Nanobody variants against a Bacillus manliponensis helicase

Target, the helicase or possibly one domain of it: MENDFTSYASLDLVEHFDFVTIDLQRKFFVVHIVEVKTDKILLKVFINYDEDDVRIEGDTAHYETMDIACLIESLKVTAKLCIENDLCNDEELETFLRS

Starting nanobody, numbered sequentially along the chain: QVQLQESGGGLVQAGGSLRLSCAASGRTDILYAMGWFRQAPGKEREFVTAISRFSDSTNYADSVKGRFTISRDNAKNTAYLQMNSLKPEDTAVYYCAGVRLPLKTLGEADLYWGQGTQVTVSS

In silico complex, binder last:
Amino acid sequence: MENDFTSYASLDLVEHFDFVTIDLQRKFFVVHIVEVKTDKILLKVFINYDEDDVRIEGDTAHYETMDIACLIESLKVTAKLCIENDLCNDEELETFLRS
Amino acid sequence: QVQLQESGGGLVQAGGSLRLSCAASGRTDILYAMGWFRQAPGKEREFVTAISRFSDSTNYADSVKGRFTISRDNAKNTAYLQMNSLKPEDTAVYYCAGVRLPLKTLGEADLYWGQGTQVTVSS
Repeated sequence: MENDFTSYASLDLVEHFDFVTIDLQRKFFVVHIVEVKTDKILLKVFINYDEDDVRIEGDTAHYETMDIACLIESLKVTAKLCIENDLCNDEELETFLRS
Repeated sequence: QVQLQESGGGLVQAGGSLRLSCAASGRTDILYAMGWFRQAPGKEREFVTAISRFSDSTNYADSVKGRFTISRDNAKNTAYLQMNSLKPEDTAVYYCAGVRLPLKTLGEADLYWGQGTQVTVSS
């Protein structure tokens, strides 16, 4: 019997999140939200963690205000994990999340 | 750390409709997408649909396009699956799935599963 793994790639076809900058000294993060179907960057999110300052580039007109707030909070949770566990890149982050 | 609970399954005649719900609780702030899979008796679990928690991005299996619609309500941490024009071959246990941080590499450890809800479509 073939296993269930063939369906998981379809979940990747919604969006993925590229942590393109993880700077633990500055506690500064850059995340690209990428639409899998097109490989287009939908949003760029810039986080200055200690200042609780988040800047977003991209067309946010199609997002509800609550959806953007939820996105920001989820990215802050991930940034906190990186800071607390000395995760310096997306490979280390991936390994930590799977542990 | 994340619990997913499906509801809304049942018995329906071919051509009918059902609406499934999946409520997420616990650490829902780590979820980036939600979706639905199904497993018919004697078959492997297959993808049905998924939705981003933060955008309108969706994906549908070819077998359900035009008949099924996924939506979400982030205030309730809930995803919905509207199933129309149901066929006997849609009979399956429907599982809600939650996805934590979908980096470029996605594996089974990145998914949370509900307990499943039975959908039965009679001819």

All structures and binding outcomes described here were computed by structure prediction, and none was measured.

Variant 1. The CDR2 replacement p.Ser52Arg outperformed the starting nanobody in silico and became the working design. Ser52 had hydrogen-bonded to target Glu15, whereas the longer arginine reached the backbone of target Asp12. The pose shifted, bringing binder Tyr32 against target Leu13 and Glu15, so the gain may have reflected the whole rearrangement.

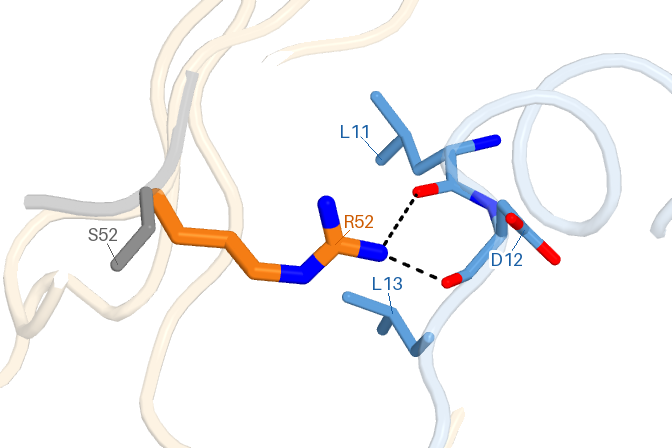
p.Ser52Arg near target Leu11, Asp12 and Leu13, with the old binder laid onto the new pose (old side chain gray, new orange, target residues blue). In every panel, a dashed line is a polar contact in that particular model; some don't hold up in repeat predictions, and the text doesn't count them.

Variant 2. In CDR1, p.Tyr32Arg underperformed the working design by a wide margin and was discarded. The tyrosine had rested against target Leu13, Glu15 and Phe17 and hydrogen-bonded to Glu15. Arginine engaged only target Ser74, and the nanobody moved. A flexible, charged side chain was probably a poor substitute for a ring on this partly hydrophobic patch.

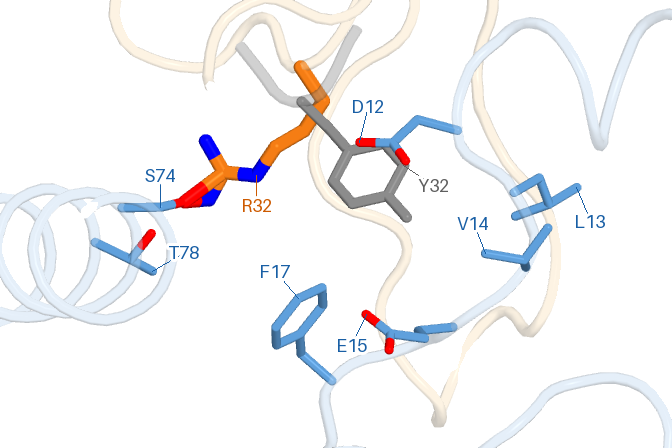
p.Tyr32Arg with target Leu13, Glu15, Phe17 and Ser74.

Variant 3. Combining p.Phe54Tyr, p.Lys104Gly, p.Glu108Tyr and p.Tyr112Ile produced a variant that underperformed severely and was dropped. In an altered pose, binder Tyr54 kept target Cys70 and Ser74 but lost Leu71 and a backbone hydrogen bond to Asp67. Glycine at 104 gave up the lysine's salt bridge to target Asp90, and Tyr108 lost the glutamate's hold on target Asp4 and Ser7. Position 112 had hardly been involved. No single replacement could be blamed.

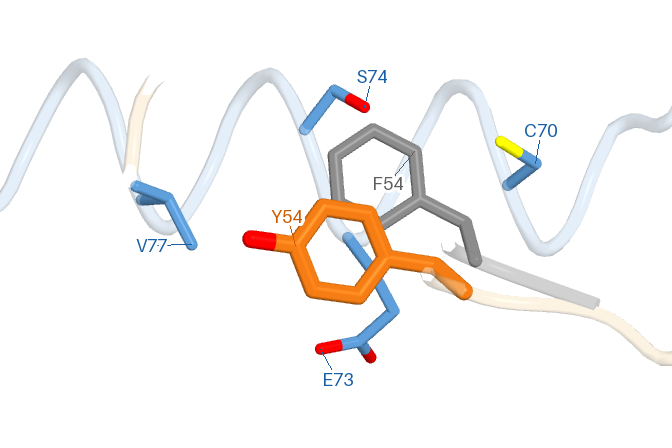
p.Phe54Tyr beside target Cys70, Glu73, Ser74 and Val77, with the old binder laid onto the new pose.

Variant 4. With p.Arg52Ser, p.Arg53Leu and p.Leu106Ile together, the nanobody greatly underperformed, and the working design was retained. Binder Arg52 had bonded to the backbone of target Asp12, while Arg53 had lain against target Cys70 and Leu106 against target Tyr8. The variant could not be placed reliably, leaving no new contacts to interpret.

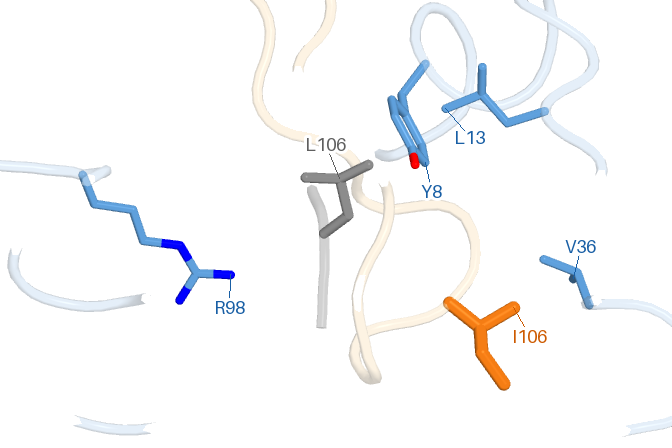
p.Leu106Ile near target Tyr8, Leu13 and Arg98, with the variant laid onto the earlier design's pose.

Variant 5. The CDR3 replacement p.Arg100Ser underperformed and was not kept. Binder Arg100 had leaned on target Leu97 while sitting close to the similarly charged target Arg98. Serine removed that possible repulsion but only grazed target Tyr8 and Leu97, suggesting that the packing of the long side chain had outweighed any charge penalty.

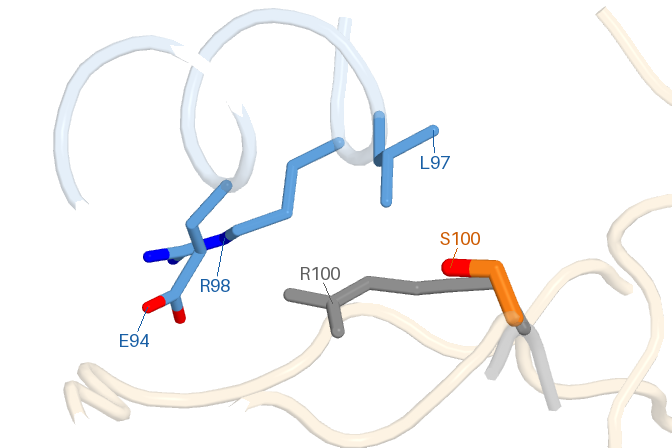
p.Arg100Ser with target Glu94, Leu97 and Arg98.

Variant 6. p.Tyr32Leu underperformed heavily and was set aside. Leucine merely brushed target Ser74, giving up the tyrosine's contacts with target Leu13, Glu15 and Phe17, and the pose changed. Taken with variant 2, this suggested that neither length nor hydrophobicity sufficed where a ring and hydroxyl had been.

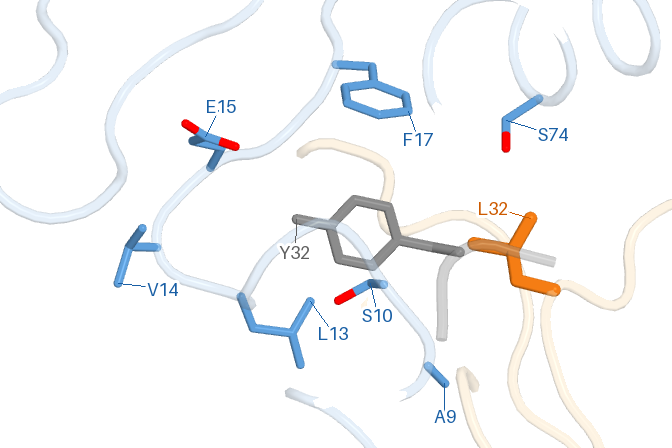
p.Tyr32Leu with target Leu13, Glu15, Phe17 and Ser74.

Variant 7. The set p.Arg53Leu, p.Lys104Pro, p.Thr105Tyr and p.Glu108Asp underperformed, leaving the working design unchanged. Binder Leu53 and Asp108 no longer held steady contacts. Pro104 settled against target His16, Phe17 and Asp18 but could not replace the salt bridge to Asp90. Tyr105 kept a backbone bond to target Arg98 but lost the threonine's side-chain bonds to Glu94 and Arg98. The combined loss of polar contacts was a plausible cause.

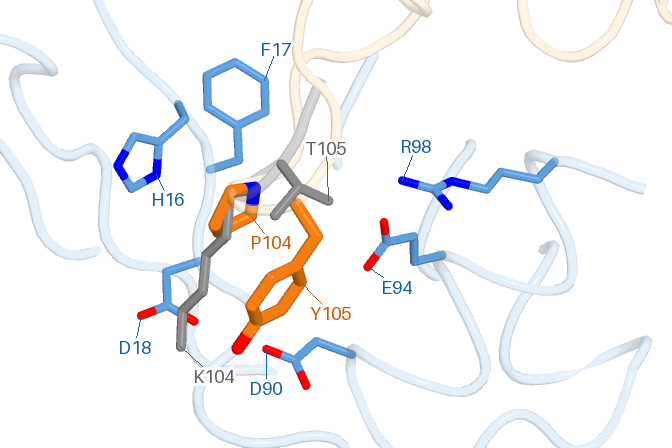
p.Lys104Pro and p.Thr105Tyr with target His16, Phe17, Asp18, Asp90, Glu94 and Arg98.

Variant 8. On its own, p.Leu101Gly underperformed sharply and was rejected. This CDR3 leucine had sat against target Phe17, and with glycine no dependable binding arrangement was predicted. Removing a hydrophobic contact and loosening the loop may both have mattered in this particular background.

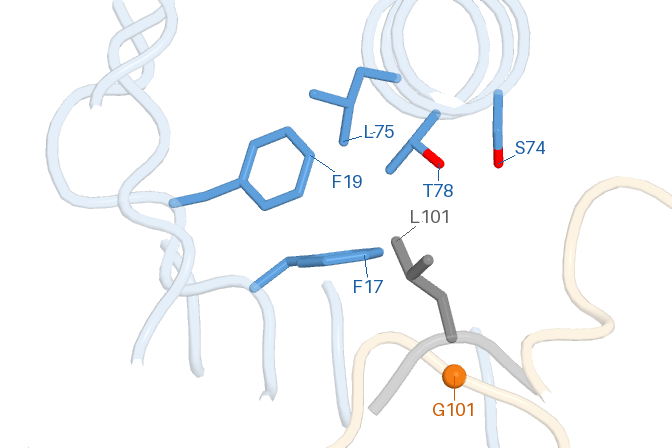
p.Leu101Gly near target Phe17, Phe19, Leu75 and Thr78.

Variant 9. Another CDR3 replacement, p.Val99Ala, underperformed and was not adopted. Valine had nestled among target Tyr8, Leu11 and Leu13, with which alanine made no lasting contact. Binder Asp110 also lost its packing against target Arg98. The branched side chain probably filled a hydrophobic space and helped position the loop.

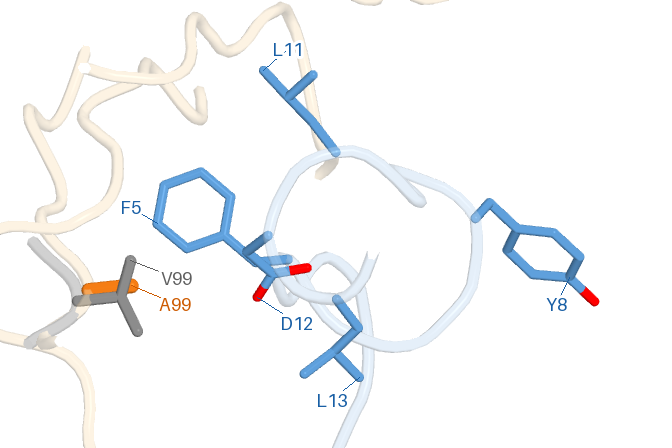
p.Val99Ala with target Tyr8, Leu11 and Leu13.

Variant 10. p.Asp29Thr in CDR1 outperformed the working design in silico and replaced it. Both residues made a backbone hydrogen bond to target Ser74 and lay against target Val77, so the contacts did not explain the gain.

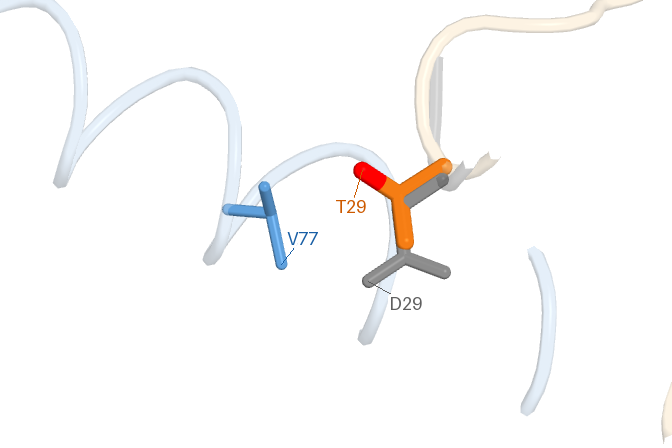
p.Asp29Thr beside target Val77.

Variant 11. Together, p.Arg52Ser, p.Ser57Asn, p.Leu101Gly and p.Ala109Ser outperformed the working design, and all were carried forward. Binder Ser52 and Asn57 each hydrogen-bonded to target Glu15, whose carboxylate suits such donors. Gly101 left target Phe17 and only skimmed Leu97, while position 109 remained out of contact. The pose shifted, moving binder Tyr32 from target Leu13 and Glu15 to Ser74. Ser52 and Gly101 had each appeared in a variant that fared badly, so their effects seemed to depend on their surroundings.

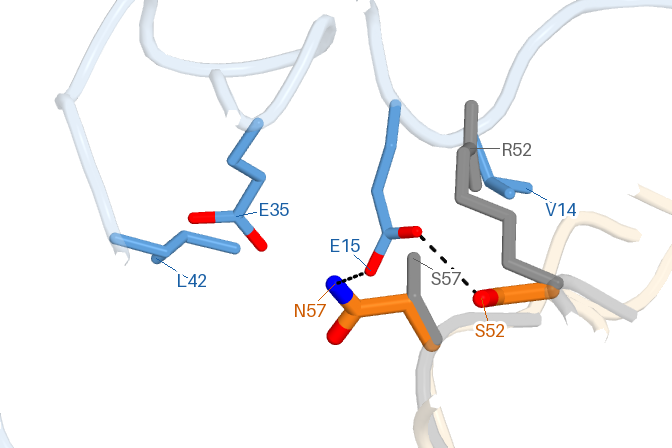
p.Arg52Ser and p.Ser57Asn with target Val14, Glu15, Glu35 and Leu42, with the old binder laid onto the new pose.

Variant 12. A variant carrying p.Thr29Asp, p.Ala33Leu and p.Thr105Asn outperformed the working design and succeeded it. Binder Leu33 reached target Val14 and Phe17, where alanine had made no steady contact. Asn105 lost the threonine's side-chain bond to target Arg98, but its backbone bonded to both Asp12 and Arg98. Asp29 kept the threonine's contacts while placing a negative charge near target Glu73. The added hydrophobic packing was a plausible source of the gain, though it was not tested alone.

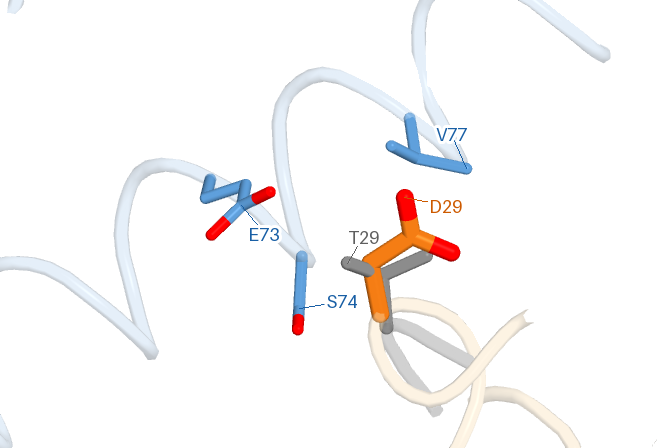
p.Thr29Asp with target Glu73, Ser74 and Val77.

Variant 13. In CDR1, p.Leu31Phe underperformed and was abandoned. Leucine and phenylalanine alike made only glancing contact with target Ser74, so the ring added no packing. Nearby binder Asp29 lost its packing against target Glu73, but the contacts offered little further explanation.

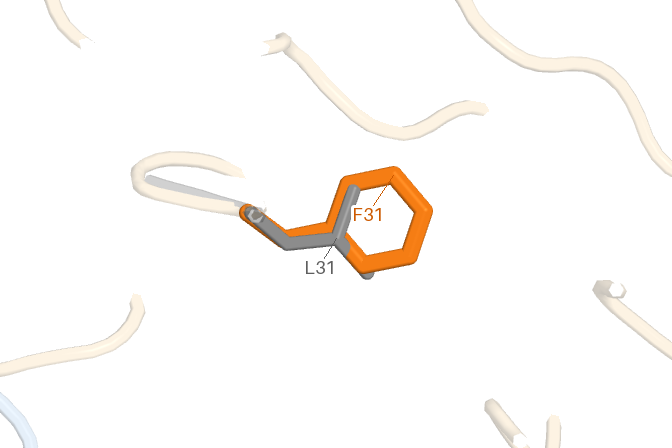
p.Leu31Phe, with no target residue close enough to be drawn.

Variant 14. The combination of p.Asp29Thr, p.Arg53Gly, p.Gly101Lys and p.Leu103Thr underperformed by far and was discarded. The nanobody shifted, taking Thr29 to target Thr78 and Leu97 and pulling Tyr32 off target Ser74 and Leu75. Gly53 lost the arginine's hydrogen bond to target Ser74, and Thr103 lost the leucine's packing against target Glu94, Leu97 and Arg98. A new salt bridge from Lys101 to target Glu94 apparently did not compensate. Since Thr29 had helped in variant 10, the other replacements or the changed background were likelier causes.

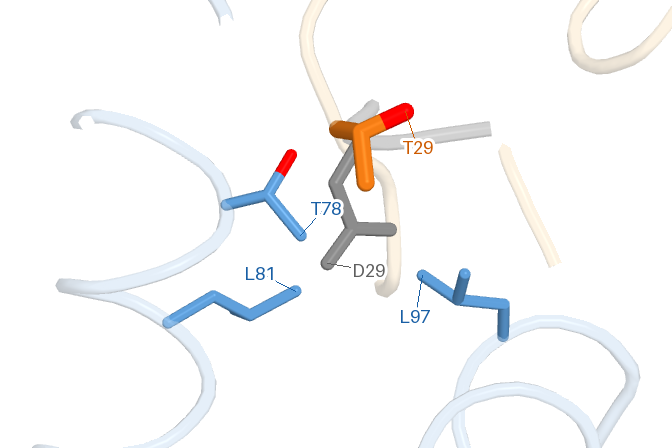
p.Asp29Thr near target Thr78, Leu81 and Leu97, with the old binder laid onto the new pose.

Variant 15. With p.Asp110Ile in CDR3, the nanobody underperformed, and the aspartate stayed. It had formed a salt bridge with target Arg98, whereas isoleucine found no steady partner. Binder Leu33 also came away from target Val14 and Phe17. The charge pair probably helped secure the loop.

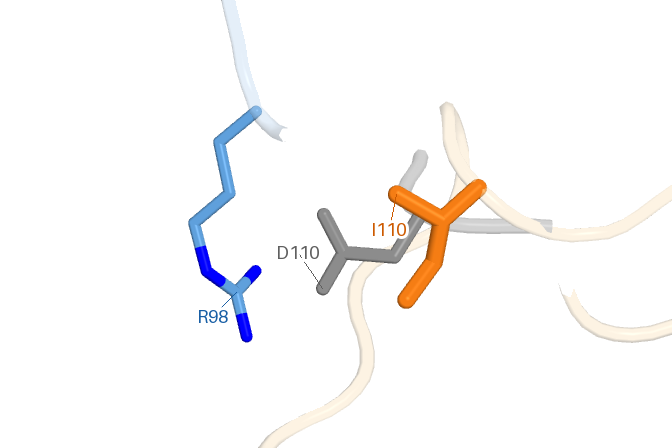
p.Asp110Ile beside target Arg98.

Variant 16. p.Asn105Gln underperformed and was not carried forward. Glutamine retained the backbone hydrogen bond to target Arg98 but not the one to target Asp12, and binder Leu33 lost target Phe17. Because position 105 bonded through its backbone, the extra methylene may have acted by altering the loop's shape.

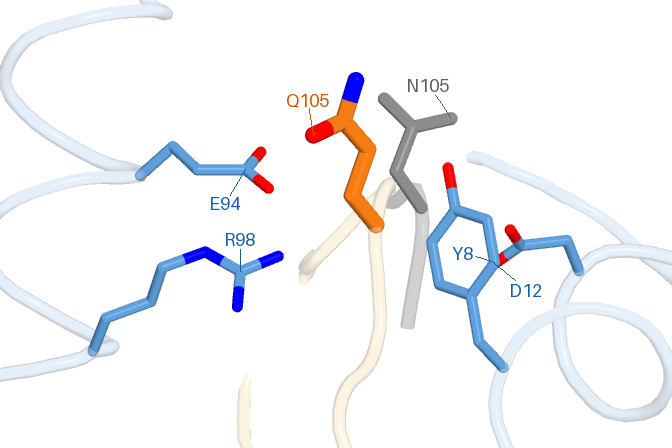
p.Asn105Gln with target Tyr8, Asp12, Glu94 and Arg98.

Variant 17. Introduced together, p.Leu33His, p.Ser55Asp and p.Leu106Thr underperformed drastically and were dropped. The prediction yielded no trustworthy placement. Binder Leu33 had covered target Val14 and Phe17, Ser55 had hydrogen-bonded to target Glu15, and Leu106 had rested on target Leu11 and Asp12. Replacing the leucines with polar residues and putting an acid beside Glu15 could each have contributed.

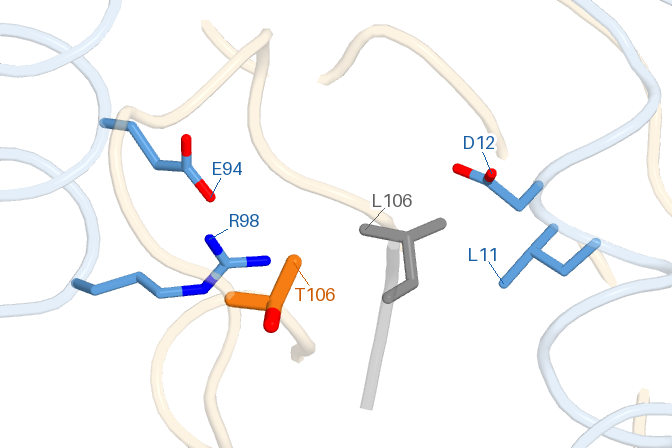
p.Leu106Thr near target Leu11, Asp12, Glu94 and Arg98, with the variant laid onto the earlier design's pose.

Variant 12 was the best overall. It had a confidently predicted interface and far outperformed the starting nanobody in silico, differing from it by p.Ala33Leu, p.Ser57Asn, p.Leu101Gly, p.Thr105Asn and p.Ala109Ser.

Final sequence: QVQLQESGGGLVQAGGSLRLSCAASGRTDILYLMGWFRQAPGKEREFVTAISRFSDNTNYADSVKGRFTISRDNAKNTAYLQMNSLKPEDTAVYYCAGVRGPLKNLGESDLYWGQGTQVTVSS

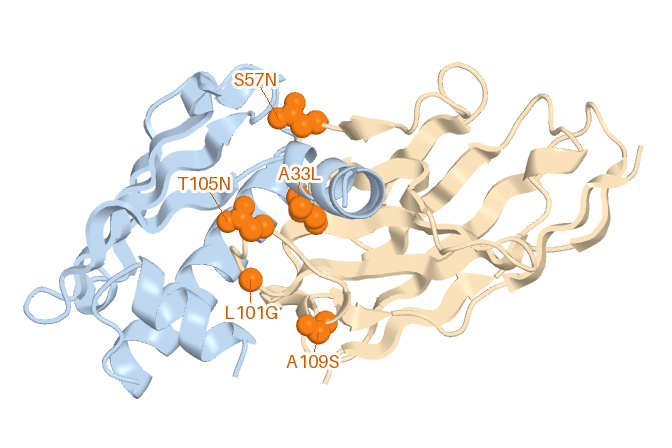
The final complex, with the target pale blue, the binder pale orange and side chains differing from the start as orange spheres.

The predictions favored hydrophobic coverage of two target regions. Binder Tyr32, Leu33, Phe54 and Pro102 surrounded target Phe17, while Val99, Leu106, Leu111 and framework residues Phe37 and Phe47 gathered around target Leu11. Among the polar contacts, the predictions favored neutral donors at binder positions 52, 55 and 57 for target Glu15, Asn105 for backbone bonds to target Asp12 and Arg98, and an acid at 110 for Arg98.

Single replacements best supported keeping Tyr32, Val99, Arg100, Asn105 and Asp110. The predictions disfavored losing the ring at 32, shrinking 99 or 100, lengthening 105, making 110 hydrophobic or enlarging 31. Preferences at 29, 52 and 101 appeared to depend on the rest of the binder, so outcomes at those positions could not safely be transferred between designs.